# Designing a minibinder for a bacterial MarR family regulator

The target is a bacterial DNA-binding transcriptional regulator of the MarR family.

Target sequence: MKTEDMLIGALLRVPAQAIQRRLIKGLNAAGFDELRLPHMAVLQFPGPDGARPGTIAERAGMSKQAINQLLRSLEGFGYIVRSDVPDEGRARIVRFTERGHAAFGKMVDLLRDIEDEWRAELGSERFAQLKELLFAVWDSPLVR

Starting binder: MSELTRKYIEAQGDNLIEVLGAYIEFYEEEGPQNAEIVAELKELKEQAKEALAEGLRTGDPTKLFAVDDAFRRALLRH

All structures and binding outcomes here are computed, not measured in a lab.

## 1. Q12N and V19Y

In the binder's first helix, Q12 packs on target R13 and V19 grazes target L37. The predicted affinity with Q12N and V19Y exceeds that of the starting design, so both stay. N12 makes only light contact, while Y19 packs on target Q17 and L37 and hydrogen-bonds to Q20. The ring may help, but its contribution isn't isolated.

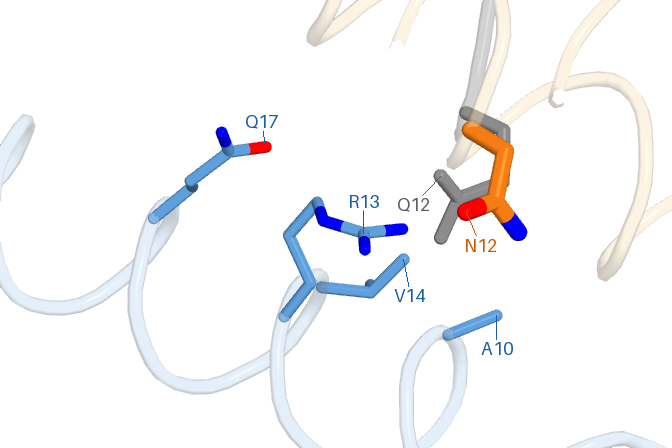
Q12N near target A10, R13, V14 and Q17, with the old side chain gray, the new one orange and target residues blue. In every panel, a dashed line is a polar contact in that particular model; the text goes by what most predictions agree on, which may be fewer bonds.

## 2. S2T, F26W and D68S

Binder S2 brushes target M1, F26 (first helix) sits against target P38, Q69, L70 and S73, and D68 (third helix) salt-bridges to target R13. With these substitutions, the complex is expected to be about as stable as before, and none is kept. W26 trades target S73 for R36, and S68 loses the salt bridge. The site seems to accept a larger ring.

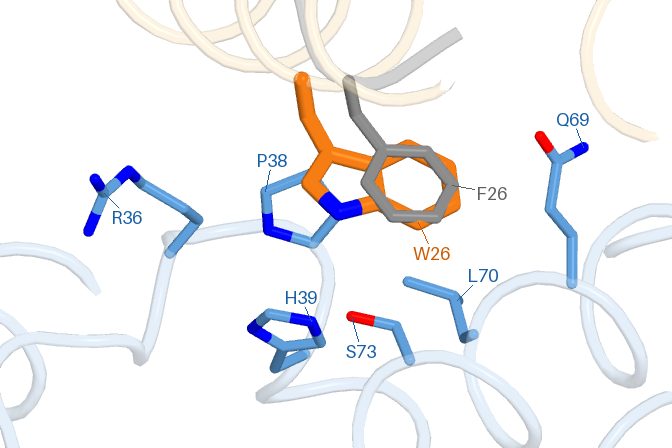
F26W with target R36, P38, H39, Q69, L70 and S73.

## 3. Y27L and N34S

Binder Y27 packs on target Q69, to which the binder's loop residue N34 hydrogen-bonds. This variant is predicted to fall far short of the best design so far. S34 keeps the bond, but L27 hardly reaches the glutamine. Losing the flat ring is a plausible cause, though S34 could share the blame.

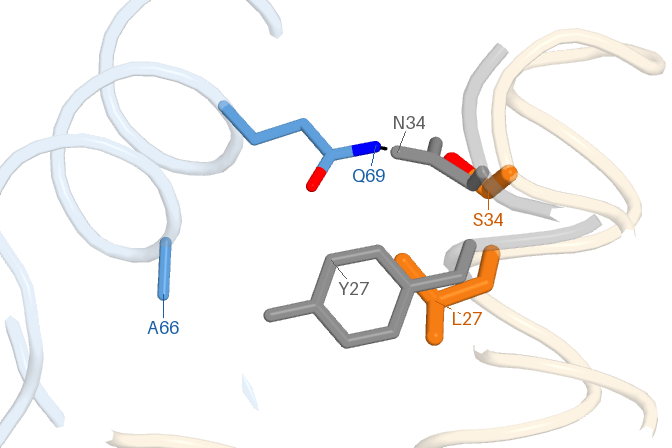
Y27L and N34S beside target A66 and Q69.

## 4. T5E and E46R

Binder T5 packs on target M1 and hydrogen-bonds to its backbone, while second-helix E46 has no lasting contact. The computed affinity roughly equals that of the best design so far, which stands. E5 keeps the packing without the bond, suggesting that bond is dispensable.

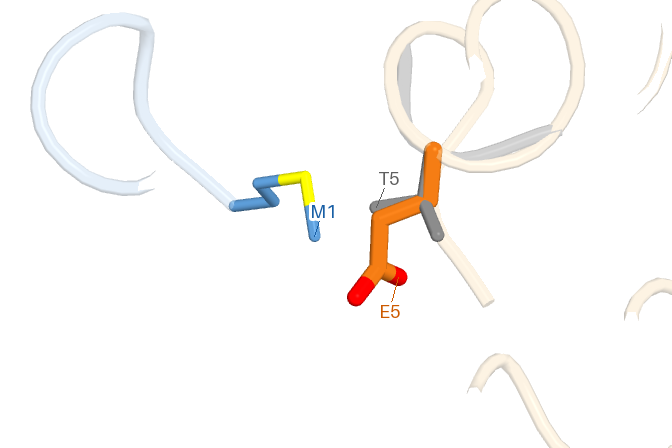
T5E next to target M1.

## 5. A11V and N34D

Binder A11 rests on target V14, and N34 bonds to target Q69. With A11V and N34D, the modelled complex is much less stable. Both contacts survive, so they don't explain the drop, although other first-helix contacts with the target disappear.

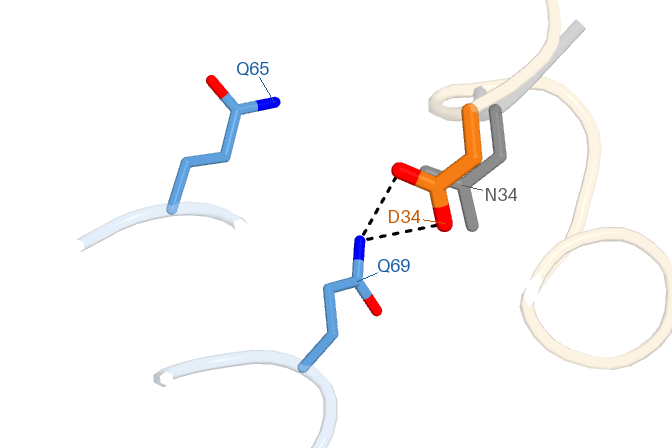
N34D with target Q65 and Q69.

## 6. N12I and F26L

Binder N12 skims target A10, R13 and V14, and F26 lies on the patch around target P38 and L70. The variant is predicted to bind far more weakly than the best design so far. The binder shifts: L26 leaves target P38, L70 and S73, picking up R36, H39 and F77, while binder T5 and Y8 lose target M1. Leucine may fill the ring's space poorly, though I12 is also a suspect.

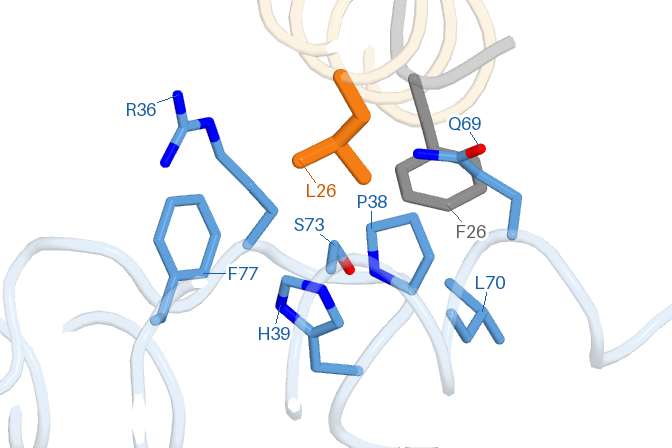
F26L among target R36, P38, H39, Q69, L70, S73 and F77.

## 7. E18A and E30Q

These first-helix glutamates form salt bridges, E18 with target R21 and E30 with target R72. E18 also packs on target L37. Predicted affinity stays about level, and neither substitution is kept. Both bridges vanish, so they probably add little, as is common for charge pairs exposed to water.

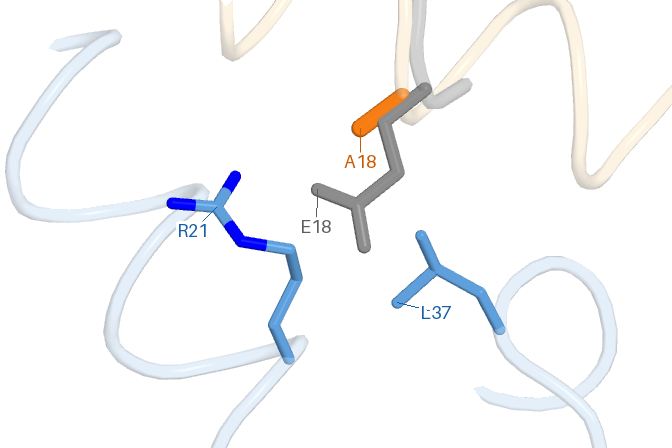
E18A near target R21 and L37.

## 8. N15S and G59A

Binder N15 hydrogen-bonds to target Q17 and R21, while loop residue G59 has no steady partner. The complex is expected to be about as stable with these substitutions, which are set aside. S15 retains both bonds, so a smaller polar side chain apparently suffices.

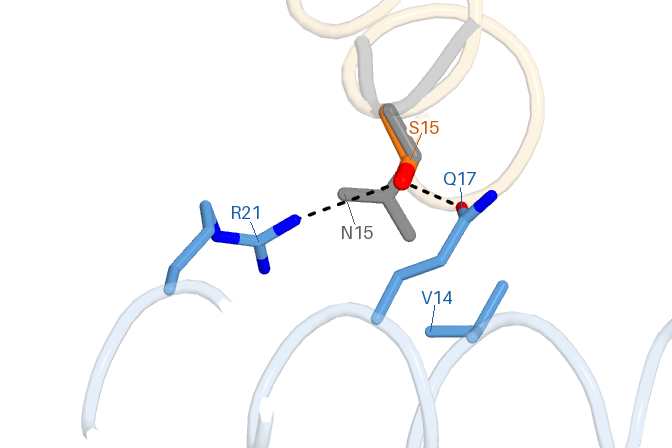
N15S with target V14, Q17 and R21.

## 9. S2K and L75Y

Binder S2 is barely in contact with target M1. L75, in the third helix, packs on target M62 and bonds through its backbone to target S63. The variant is predicted to underperform the best design so far by a wide margin. K2 remains peripheral, while Y75 loses the bonding and most of the packing. Tyrosine may be too bulky to nestle against this target loop.

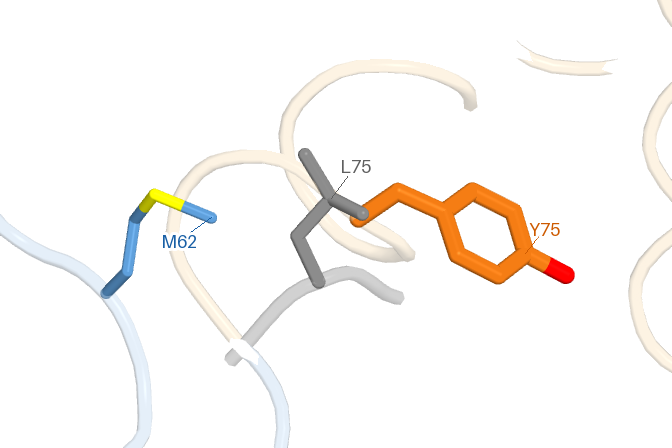
L75Y beside target M62.

## 10. N15S and Y19V

Binder N15 bonds to target Q17 and R21, and Y19 contacts target Q17, Q20 and L37. The predicted affinity about matches that of the best design so far, which is retained. S15 still bonds to target Q17, but V19 makes only glancing contact. The tyrosine therefore looks nonessential, and Q12N may have contributed to the first gain.

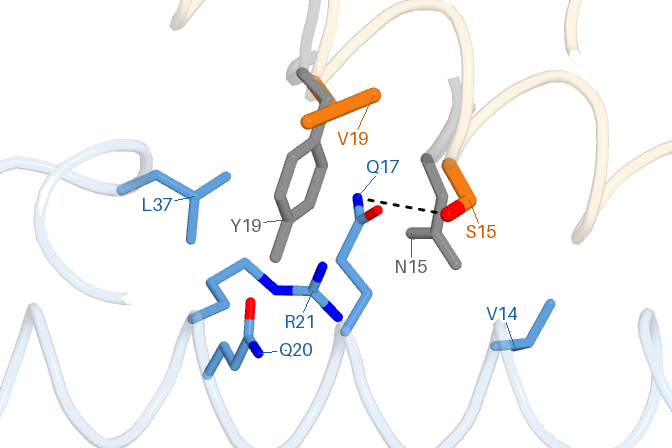
N15S and Y19V with target V14, Q17, Q20, R21 and L37.

## 11. T5E and Y27F

Binder T5 contacts target M1, and Y27 lies against target Q69. With T5E and Y27F, the modelled complex is more stable, and both carry forward. F27 packs on target A66 as well as Q69. Since T5E made no evident difference alongside E46R, Y27F is the likelier cause, perhaps because a ring without a hydroxyl sits better by the nonpolar alanine.

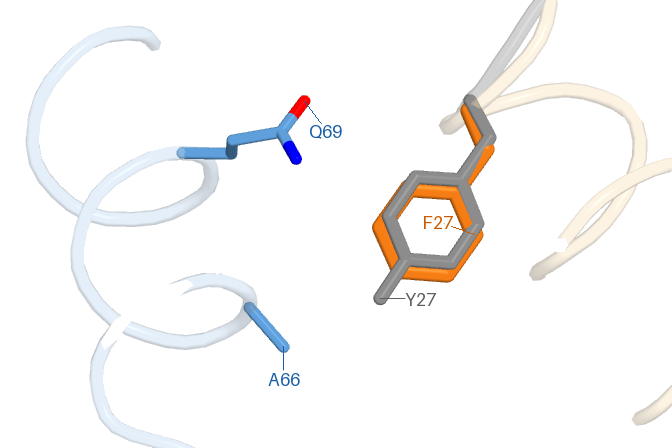
Y27F against target A66 and Q69.

## 12. Y8F and Y19F

Binder Y8 packs on target M1, M6 and A10 and hydrogen-bonds to the backbone of target L7. Y19 packs on target Q17 and L37. The variant is predicted to match the best design so far and isn't adopted. F8 loses the bond but adds target L11, while F19 adds target Q20. Extra packing may offset the missing hydroxyls.

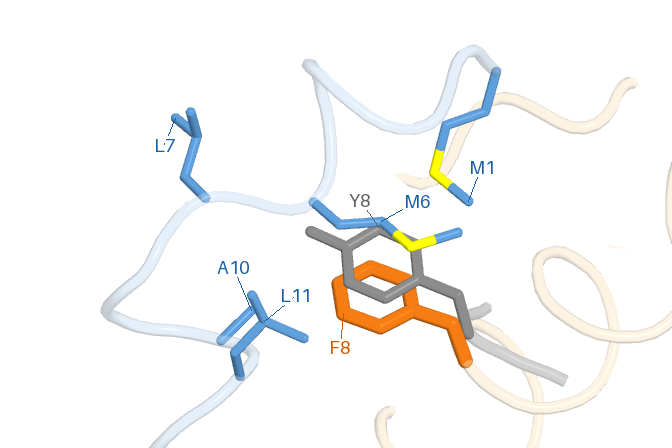
Y8F with target M1, M6, L7, A10 and L11.

## 13. Y19Q and F26N

Binder Y19 covers target Q17 and L37, and F26 covers target P38, Q69, L70 and S73. The predicted affinity with Y19Q and F26N trails the best design so far badly, and no reliable binding arrangement emerges. Since position 19 tolerated valine, putting a small polar amide on the largely nonpolar patch at 26 seems the likelier problem.

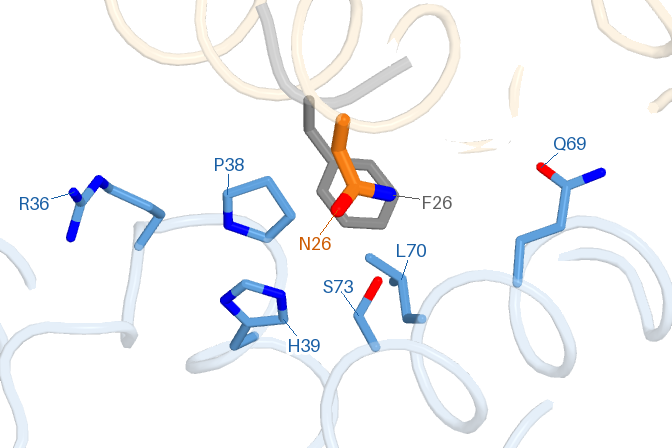
F26N with target R36, P38, H39, Q69, L70 and S73.

## 14. N15D and F26Y

Binder N15 contacts target Q17 and R21, and F26 spans target P38, Q69, L70 and S73. With these substitutions, the complex is expected to be less stable. D15 gains a salt bridge to target R21, but Y26 keeps only P38 and L70, and binder F27 loses target Q69. The added hydroxyl may disturb the seating of both rings, though D15 can't be cleared.

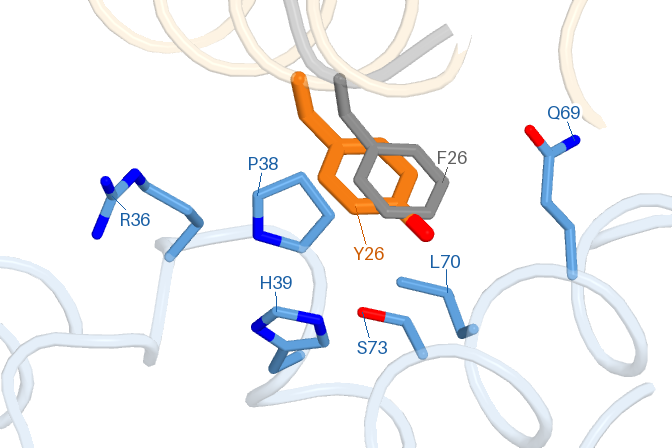
F26Y near target R36, P38, H39, Q69, L70 and S73.

## 15. E29K and H78L

Binder E29 salt-bridges to target R36, and the terminal H78 bonds through its backbone to target S63. The variant is predicted to perform on par with the best design so far, so neither substitution stays. K29 loses the bridge, while L78 keeps the bond and packs on target Q65 and A66. The effects may be small or may cancel.

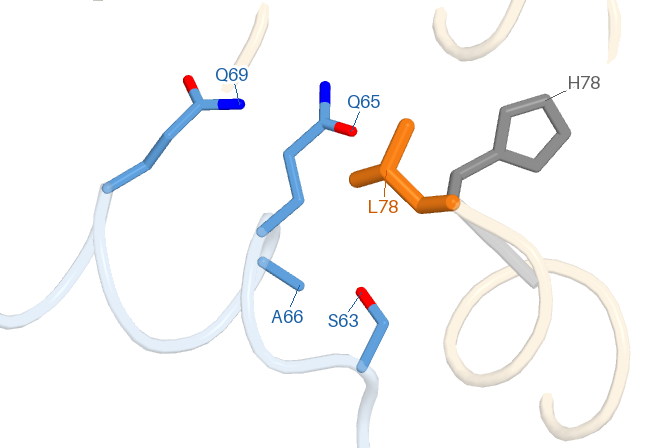
H78L with target S63, Q65, A66 and Q69.

## 16. Y19I, A66E and D68N

Binder Y19 packs on target Q17 and L37. In the binder's third helix, A66 has no steady contact and D68 salt-bridges to target R13. The predicted affinity exceeds that of the best design so far, and all three are kept. I19 packs on target L37 alone, N68 leans on target R13 without a bridge, and E66 makes no steady contact. Binder N15 and E18 gain bonds to target Q17, possibly because isoleucine leaves more room, but no single substitution can take the credit.

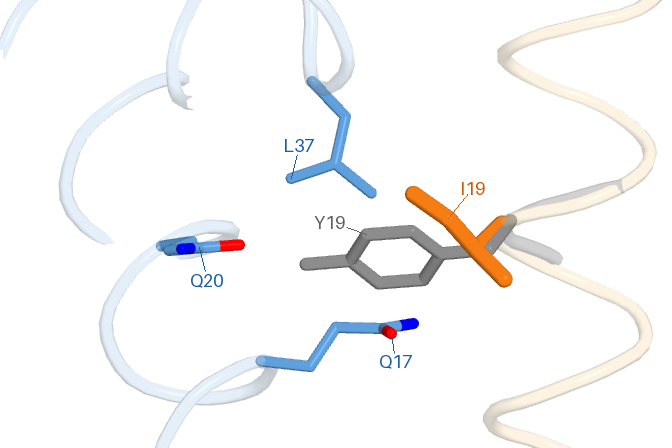
Y19I with target Q17, Q20 and L37.

## What this target wants from a binder

The best design overall carries T5E, Q12N, Y19I, Y27F, A66E and D68N. It is predicted to bind far better than the start, with a confidently modelled interface.

Final binder: MSELERKYIEANGDNLIEILGAYIEFFEEEGPQNAEIVAELKELKEQAKEALAEGLRTGDPTKLFEVNDAFRRALLRH

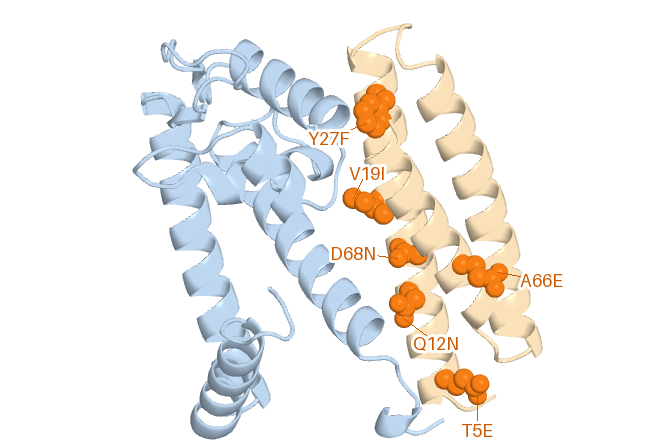
The final complex, with the target pale blue, the binder pale orange and side chains that differ from the start as orange spheres.

The predictions favor nonpolar packing along the binder's first helix: a ring at 8 by target M6 and A10, a hydrophobic residue at 19 on target L37, and phenylalanine at 26 and 27 against target P38, Q69 and L70. Tryptophan also seems tolerated at 26. They favor keeping L75 on target M62, a small polar residue at 15 for target Q17, and N34 for target Q69. The salt bridges tested appear optional.

Every substitution was tried in company, so the warnings are inferences. The predictions argue against leucine, asparagine or tyrosine at binder position 26, leucine at 27 and tyrosine at 75, and suggest caution with A11V, N12I or any replacement of N34.